Nanobody recognition of a DUF2799 domain-containing protein from Dickeya

A largely helical surface that mixes aromatic rings with charged and polar groups poses a chemical problem: a binder must cover the rings without depriving their neighbours of hydrogen bonds. Such a site, on a DUF2799 domain-containing protein from Dickeya, was the target of a 120-residue nanobody. Every structure and binding outcome described here was computed, not measured.

Target sequence: MTKVMVLTALILSLTGCQTAPDITCNNDGNRFWYEAGYNDATSGAIVKDNETLSEWSGRPEIDRHAYLAGYRAGQMELCHTDTLANWGSSGKPFPSGCDSVQDTEKLRKIWQSAIDQTHISAKS

Starting nanobody: QVQLQESGGGLVQAGGSLRLSCAASGSTSRIFVMGWYRQAPGKEREFVAGIYSPGYTNYADSVKGRFTISRDNDTVYLQMNSLKPEDTAVYYCAAAKRMVRISGLDYDYWGQGTQVTVSS

A model of the two together, with the target as the first chain:
């Protein structure tokens, strides 16, 4: 019976932090910039400079540290073989965030194969 | 599939106030950015205000100081004070789940609009 309570606490621990650095878990003011970076990475966009971040958000002040932390998190979610196969099957260009990861050459081959199948199927 | 539903439009005298609301429904994913646009007859749709989160807002110059955008989760509001006849338009809610230019037209989801008419 008591083991079930420990399991519940462990699950809360894993979900509560999302294992992100303390700055992202506990800082509501930085959550926006973390989400902006995460959404940029997972949408395949190149990392933005501070001027672009300011212009697109409409704010003169940006938190580049939080933005880059979110961007890195999005890279880790997107830059996998199955996700990039689906990405290429959707006809999307190779995501800019996946150029800098360790397995980029393998990932690009998988993406290229999937995108080539899309062109063969759609156009011939 | 996100649906946007505007409400709160109507007829008001110049100098009056209206509060528009827009609720997003249909998808489990959180909306990242919401905005308000307007279109007067014979004119292009134009940006009014946009919001990512409290303190992350932008306004068209023509409405600064008179309009206030606010947000509660996936519901966005537009408080319109000191209304002028030139504010007469159909007001559209817009939303996206990704970063977009807050004052641009790249939003993914759009409402059907609500009429605001300001009489002189």
């Amino acid at each position: 019976m008591t083991k079930v309570m420990v399991l519940t606490a462990l699950i809360l621990s894993l979900t509560g932090c999302q294992t992100a650095p303390d700055i992202t878990c506990n800082n509501d003011g930085n959550r926006f910039w973390y989400e902006a970076g995460y959404n940029d990475a997972t949408s395949g966009a190149i990392v933005k400079d501070n001027e672009t971040l300011s212009e697109w958000s409409g704010r003169p002040e940006i938190d580049r540290h939080a933005y880059l932390a979110g961007y890195r998190a999005g890279q880790m979610e997107l830059c996998h073989t199955d996700t990039l196969a689906n990405w290429g099957s959707s006809g999307k260009p190779f995501p800019s965030g996946c150029d800098s990861v360790q397995d980029t050459e393998k990932l690009r081959k998988i993406w290229q194969s999937a995108i080539d199948q899309t062109h063969i199927s759609a156009k011939s | 599939q996100v649906q946007l539903q505007e409400s709160g439009g109507g007829l008001v005298q110049a100098g009056g106030s209206l509060r528009l609301s827009c609720a997003a429904s249909g998808s489990t994913s959180r909306i990242f950015v919401m905005g308000w646009y307007r279109q007067a007859p014979g004119k292009e749709r134009e940006f009014v205000a946009g919001i990512y989160s409290p303190g992350y807002t932008n306004y068209a110059d023509s409405v600064k100081g008179r309009f206030t955008i606010s947000r509660d989760n996936d519901t966005v509001y537009l408080q319109m004070n000191s209304l002028k006849p030139e504010d007469t338009a159909v007001y559209y809610c817009a939303a996206a789940k990704r970063m977009v230019r807050i004052s641009g037209l790249d939003y993914d989801y759009w409402g059907q609009g609500t009429q605001v008419t300001v009489s002189s």

Residues are numbered sequentially along each chain, not by an antibody scheme. Each variant was built on and compared with the reference, the best design up to that point.

(1) The predicted binding call for F32Y was a large loss. In CDR1, the binder's Phe32 had lain against the target's own Phe32, Glu35 and Ala36, whereas the variant could not be placed reliably. The added hydroxyl may have been hard to accommodate there.

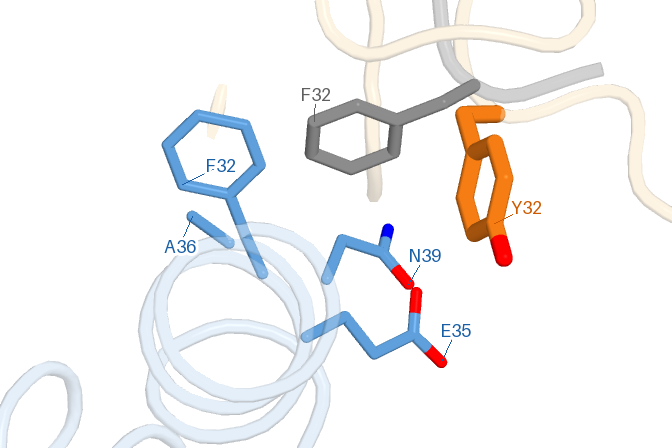
F32Y beside target Phe32, Glu35, Ala36 and Asn39, with the old side chain gray, the new one orange and target residues blue. In every panel, a dashed line is a polar contact in that particular model; the text counts only contacts that most of the models share.

(2) Next to the reference, the F32W variant was predicted to bind about equally well, and it was not retained. The indole kept the phenyl ring's partners and reached target Asn39. Binder Tyr56 gained a hydrogen bond to the target's Gly29 backbone, while binder Gly55 lost one to target Arg59. Bulk alone therefore seemed an unlikely explanation for tyrosine's effect.

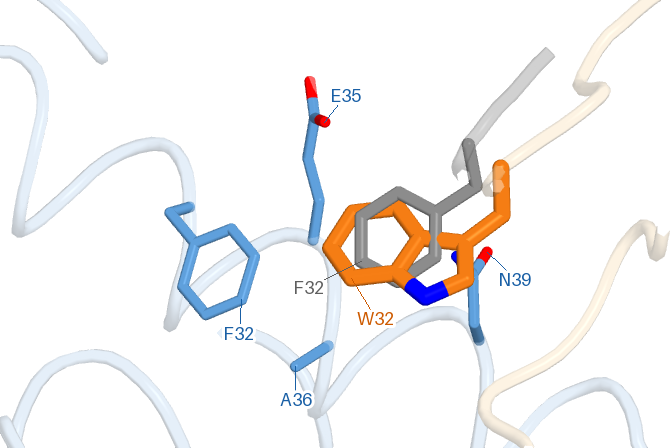
F32W with target Phe32, Glu35, Ala36 and Asn39.

(3) Relative to the reference, Y56D made the modelled interaction neither stronger nor weaker, and was set aside. This CDR2 tyrosine had contacted target Phe32, Trp33 and Arg59, hydrogen-bonding to Trp33; aspartate instead formed a salt bridge with Arg59. The binder's Met99 backbone gained a hydrogen bond to target Asp40, and its Gly55 bond was lost. Charge pairing may have offset the missing ring.

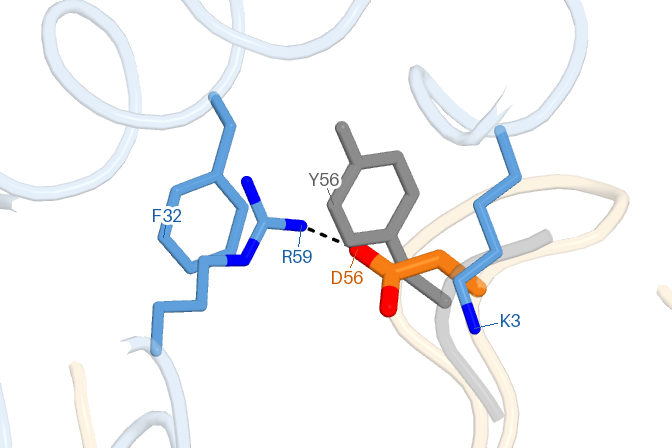
Y56D near target Phe32 and Arg59.

(4) With V100W, the binder was expected to bind much less avidly. Val100, in CDR3, had only grazed target Trp56, and no dependable pose emerged for the variant. The large indole possibly crowded the interface or distorted the loop.

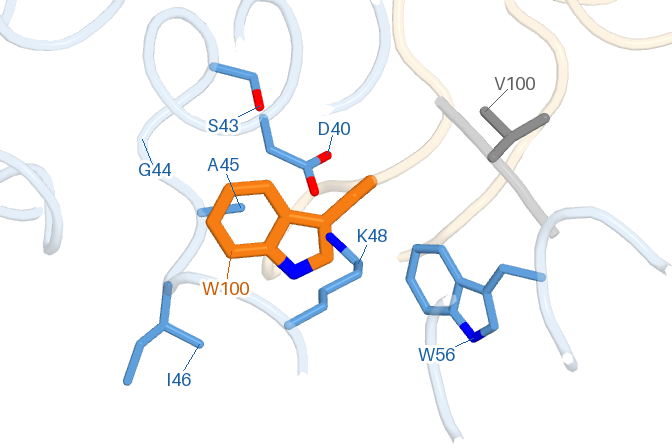
V100W among target Asp40, Ser43, Lys48 and Trp56.

(5) For F32I, the computed call was a large loss. The packing on target Phe32, Glu35 and Ala36 gave way to an uncertain binding mode. Since tryptophan had been tolerated, the site perhaps required a flat face that branched isoleucine could not supply.

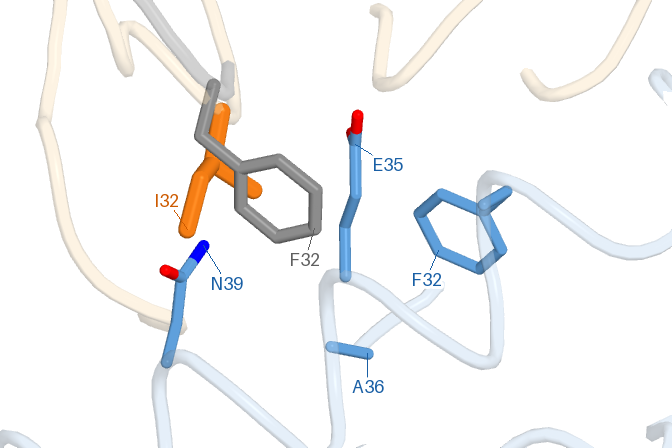
F32I with target Phe32, Glu35, Ala36 and Asn39.

(6) The variant carrying R98Y and M99H was predicted to bind far worse than the reference. In CDR3, Arg98 had brushed target Asn39, and Met99 had rested on target Leu53, Trp56 and Ser57. No reliable complex was obtained. Removing a charge or putting a polar ring on hydrophobic residues could each have been responsible.

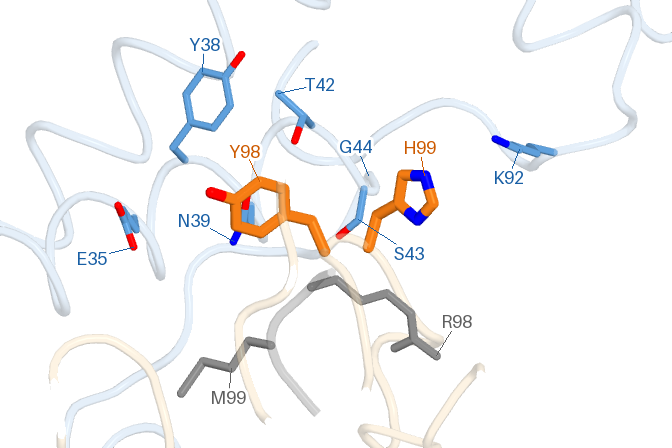
R98Y and M99H near target Tyr38, Asn39 and Ser43.

(7) Y52W made the predicted interaction stronger, and this variant became the reference. Like tyrosine, the CDR2 tryptophan packed on target Phe32 and Ser57, but its hydrogen bond went to the backbone of Ser57 instead of Trp56. The broader ring probably covered the patch better, outweighing the loss of binder Gly55's bond to target Arg59.

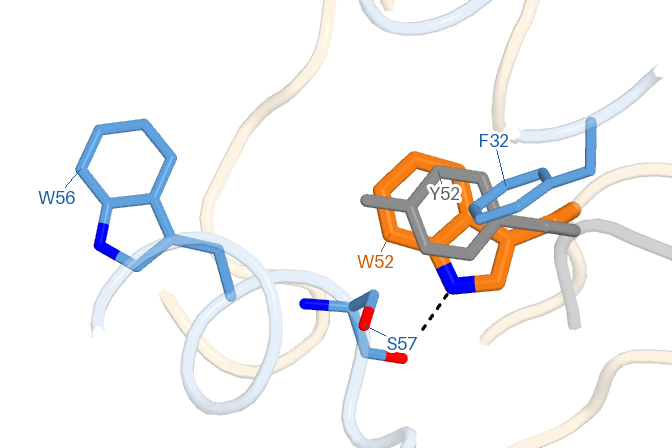
Y52W against target Phe32, Trp56 and Ser57.

(8) With W52S, modelled binding became much less avid. The indole that had spanned target Phe32 and Ser57 was gone, and the binder had no well-defined placement. Serine can hydrogen-bond, but presumably lacked the reach and surface of either aromatic residue.

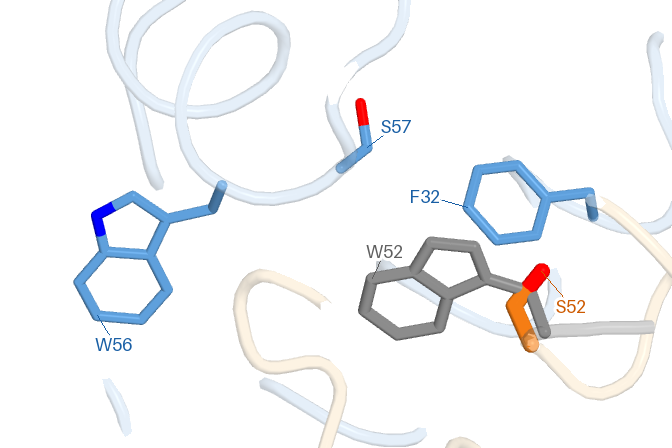
W52S against target Phe32, Trp56 and Ser57.

(9) The predicted call for R30S together with M99F was a large gain, and both swaps entered the reference. In CDR1, Arg30 had skimmed target Tyr38 and Thr42, while serine made no lasting contact. Phe99 kept methionine's partners and added target Ala36, Asp40 and Lys48, and binder Arg101 gained packing on target Glu55. The contacts pointed to the ring, although this comparison alone could not apportion credit.

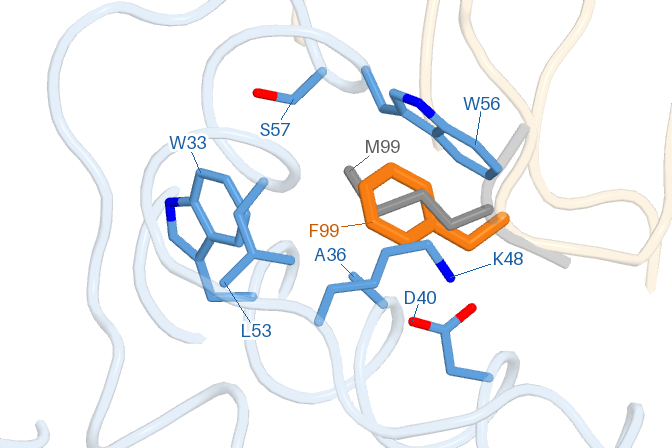
M99F among target Ala36, Asp40, Lys48, Leu53, Trp56 and Ser57.

(10) Next to the reference, the F99M variant bound far worse in the prediction. Methionine reached all of phenylalanine's partners except target Lys48. Binder Tyr56 also lost its hydrogen bond to target Gly29, and binder Arg101 its packing on target Glu55. Because Ser30 remained, this reversal isolated the value of Phe99, whose rigid ring probably filled the site better than a flexible chain.

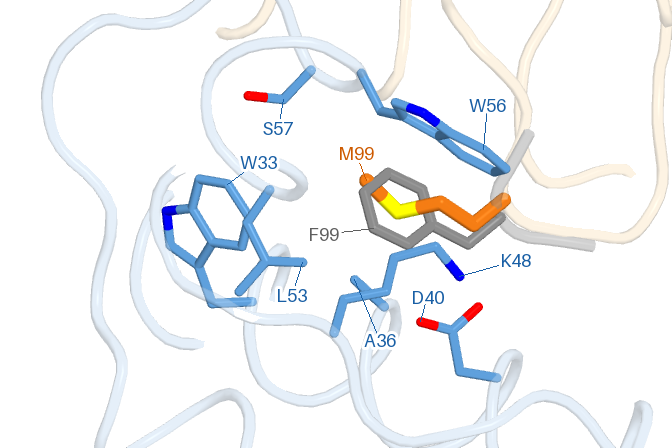
F99M among target Ala36, Asp40, Lys48, Leu53, Trp56 and Ser57.

(11) Combining Y56R with R101S made the computed interaction much weaker. Binder Tyr56 had contacted target Asp28, Gly29, Phe32 and Arg59, while Arg101 in CDR3 had formed a salt bridge with target Glu55 and leaned on target Trp56. The variant's pose was unresolved. Repulsion from Arg59 and the missing salt bridge were both plausible causes.

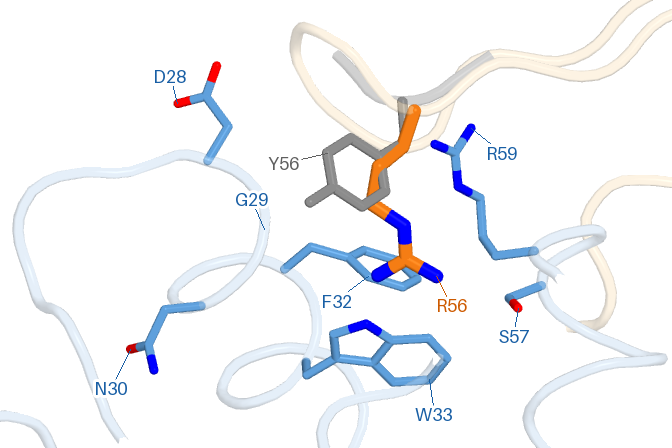
Y56R near target Asp28, Gly29, Phe32 and Arg59.

(12) With P54F, the binder was expected to bind more avidly, and the swap was carried forward. The CDR2 proline had scarcely met target Asp28, whereas phenylalanine packed on target Arg31, Phe32 and Glu35, probably covering more of the helix. The binder's Lys97 backbone gained a hydrogen bond to target Asn39, although binder Phe32 and Arg101 lost packing on target Asn39 and Glu55, respectively.

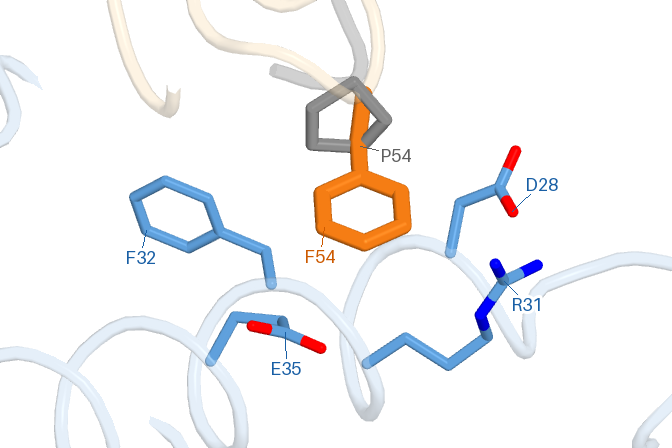
P54F beside target Asp28, Arg31, Phe32 and Glu35.

(13) For Y56A with F99L, the modelled call was a large loss. Binder Tyr56 had bridged target Asp28, Phe32 and Arg59, and Phe99 had occupied the site around target Leu53 and Trp56. Without both rings, the placement was uncertain. The result agreed with the earlier preference for Phe99, but did not separate the swaps.

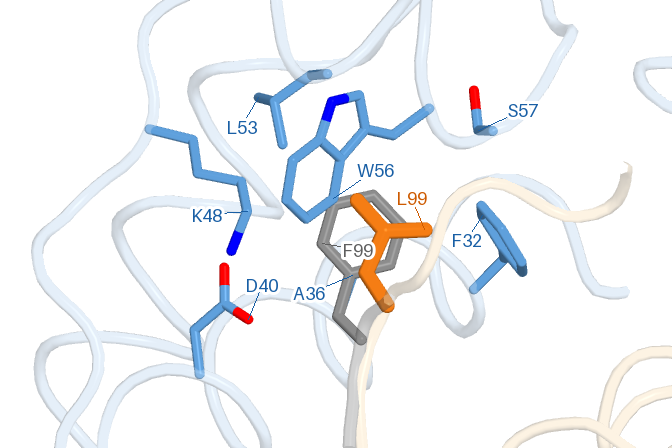
F99L among target Ala36, Lys48, Leu53 and Trp56.

(14) The F32M variant was predicted to bind far worse than the reference. No trustworthy pose replaced the ring's packing on target Phe32, Glu35 and Ala36. As with isoleucine, hydrophobicity without an aromatic face appeared insufficient.

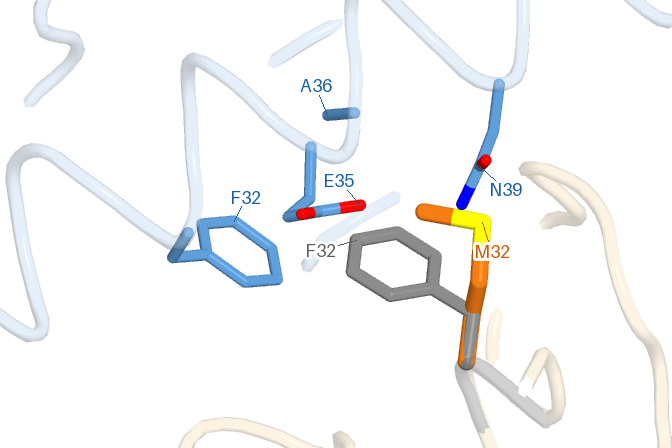
F32M with target Phe32, Glu35, Ala36 and Asn39.

(15) Relative to the reference, N58L with F99P made the predicted interaction much weaker. Asn58, in CDR2, had made only glancing contact with target Gly58, whereas Phe99 had packed extensively. The complex could not be modelled reliably. Proline removed the aromatic ring and constrained the backbone, a likely cause, though leucine's share remained unknown.

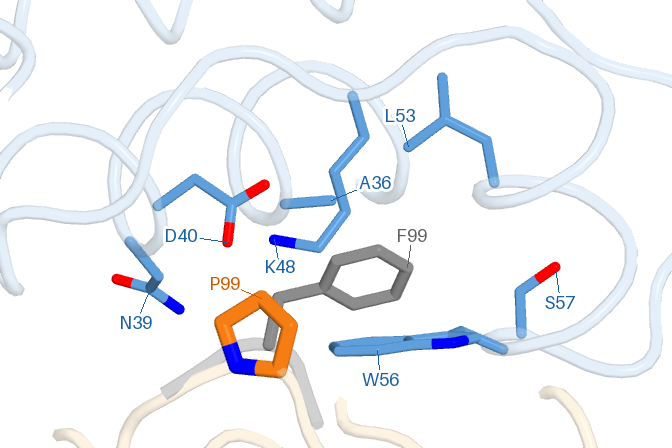
F99P among target Asp40, Lys48, Leu53 and Trp56.

(16) With W52Y and Y56A, expected binding was much less avid. Both CDR2 rings had pressed on target Phe32 and hydrogen-bonded to the target backbone, at Ser57 and Gly29 respectively, and the variant found no settled pose. Tyr52 had supported a complex earlier, which cast suspicion on alanine or on the combination.

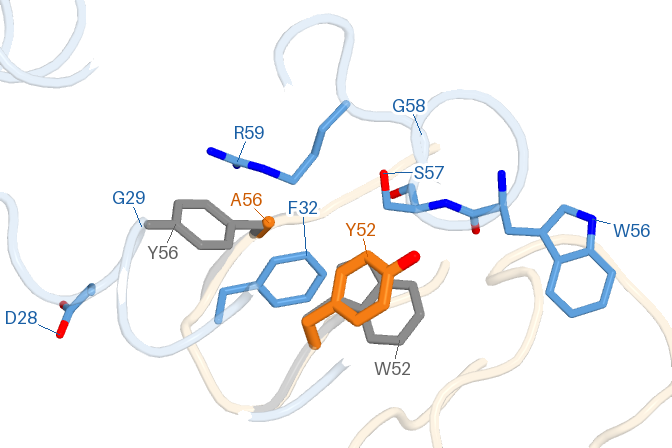
W52Y and Y56A near target Gly29, Phe32, Ser57 and Arg59.

(17) The computed call for S53N was essentially no change, and the reference stood. Ser53, in CDR2, had no persistent partner, while asparagine hydrogen-bonded to target Glu35, and binder Arg101 regained packing on target Glu55. The new bond may merely have replaced bonds to water.

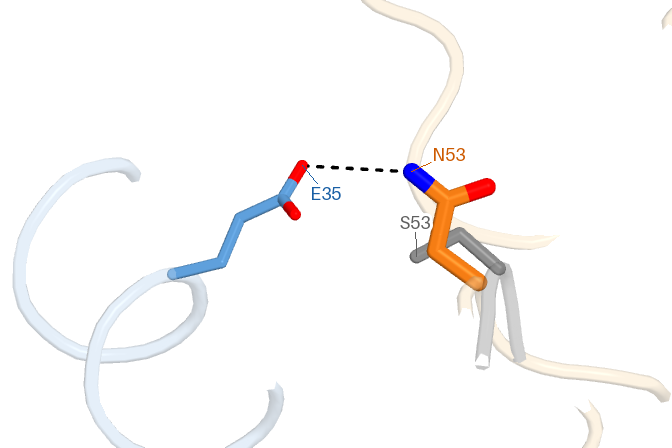
S53N beside target Glu35.

(18) Next to the reference, the R98M variant was predicted to bind far worse. Binder Arg98 had packed only on target Ser43, yet the variant could not be positioned with confidence. That contact did not explain so large an effect; charge or loop shape may have mattered.

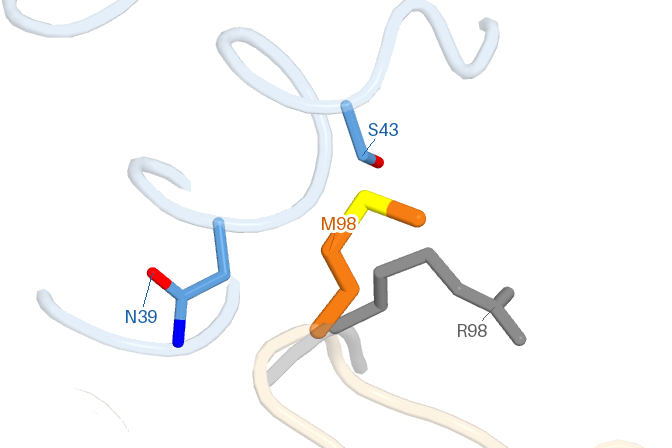
R98M near target Asn39 and Ser43.

The best design overall was variant 12, carrying R30S, Y52W, P54F and M99F. It had a confidently modelled interface and was predicted to bind far better than the starting nanobody.

Final sequence: QVQLQESGGGLVQAGGSLRLSCAASGSTSSIFVMGWYRQAPGKEREFVAGIWSFGYTNYADSVKGRFTISRDNDTVYLQMNSLKPEDTAVYYCAAAKRFVRISGLDYDYWGQGTQVTVSS

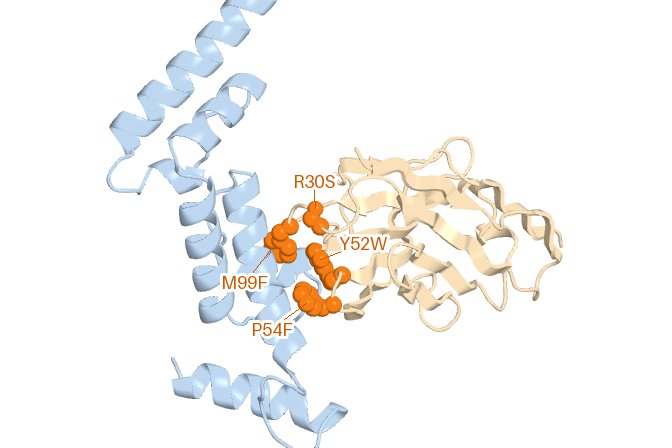
The final complex, with the target pale blue, the binder pale orange and side chains that differ from the start as orange spheres.

The predictions favored aromatic packing on two patches of this target. Around the target's Phe32, they favored phenylalanine or tryptophan at binder position 32, tryptophan at 52 and phenylalanine at 54. Binder position 56 accepted tyrosine or, in the starting background, an aspartate paired with target Arg59. The second patch, lined by target Ala36, Asp40, Lys48, Leu53, Trp56 and Ser57, preferred phenylalanine to methionine at binder position 99. Beside it, they favored keeping binder Arg98, while binder Arg101 paired with target Glu55, and the backbones of binder Lys97 and Ile102 bonded to target Asn39 and Trp56, respectively.

The models argued against tyrosine, isoleucine or methionine at binder position 32, serine at 52, methionine at 98 and tryptophan at 100. Alanine or arginine at 56, leucine at 58, tyrosine at 98, histidine, leucine or proline at 99, and serine at 101 appeared only in unfavorable pairs, so their individual costs remained uncertain.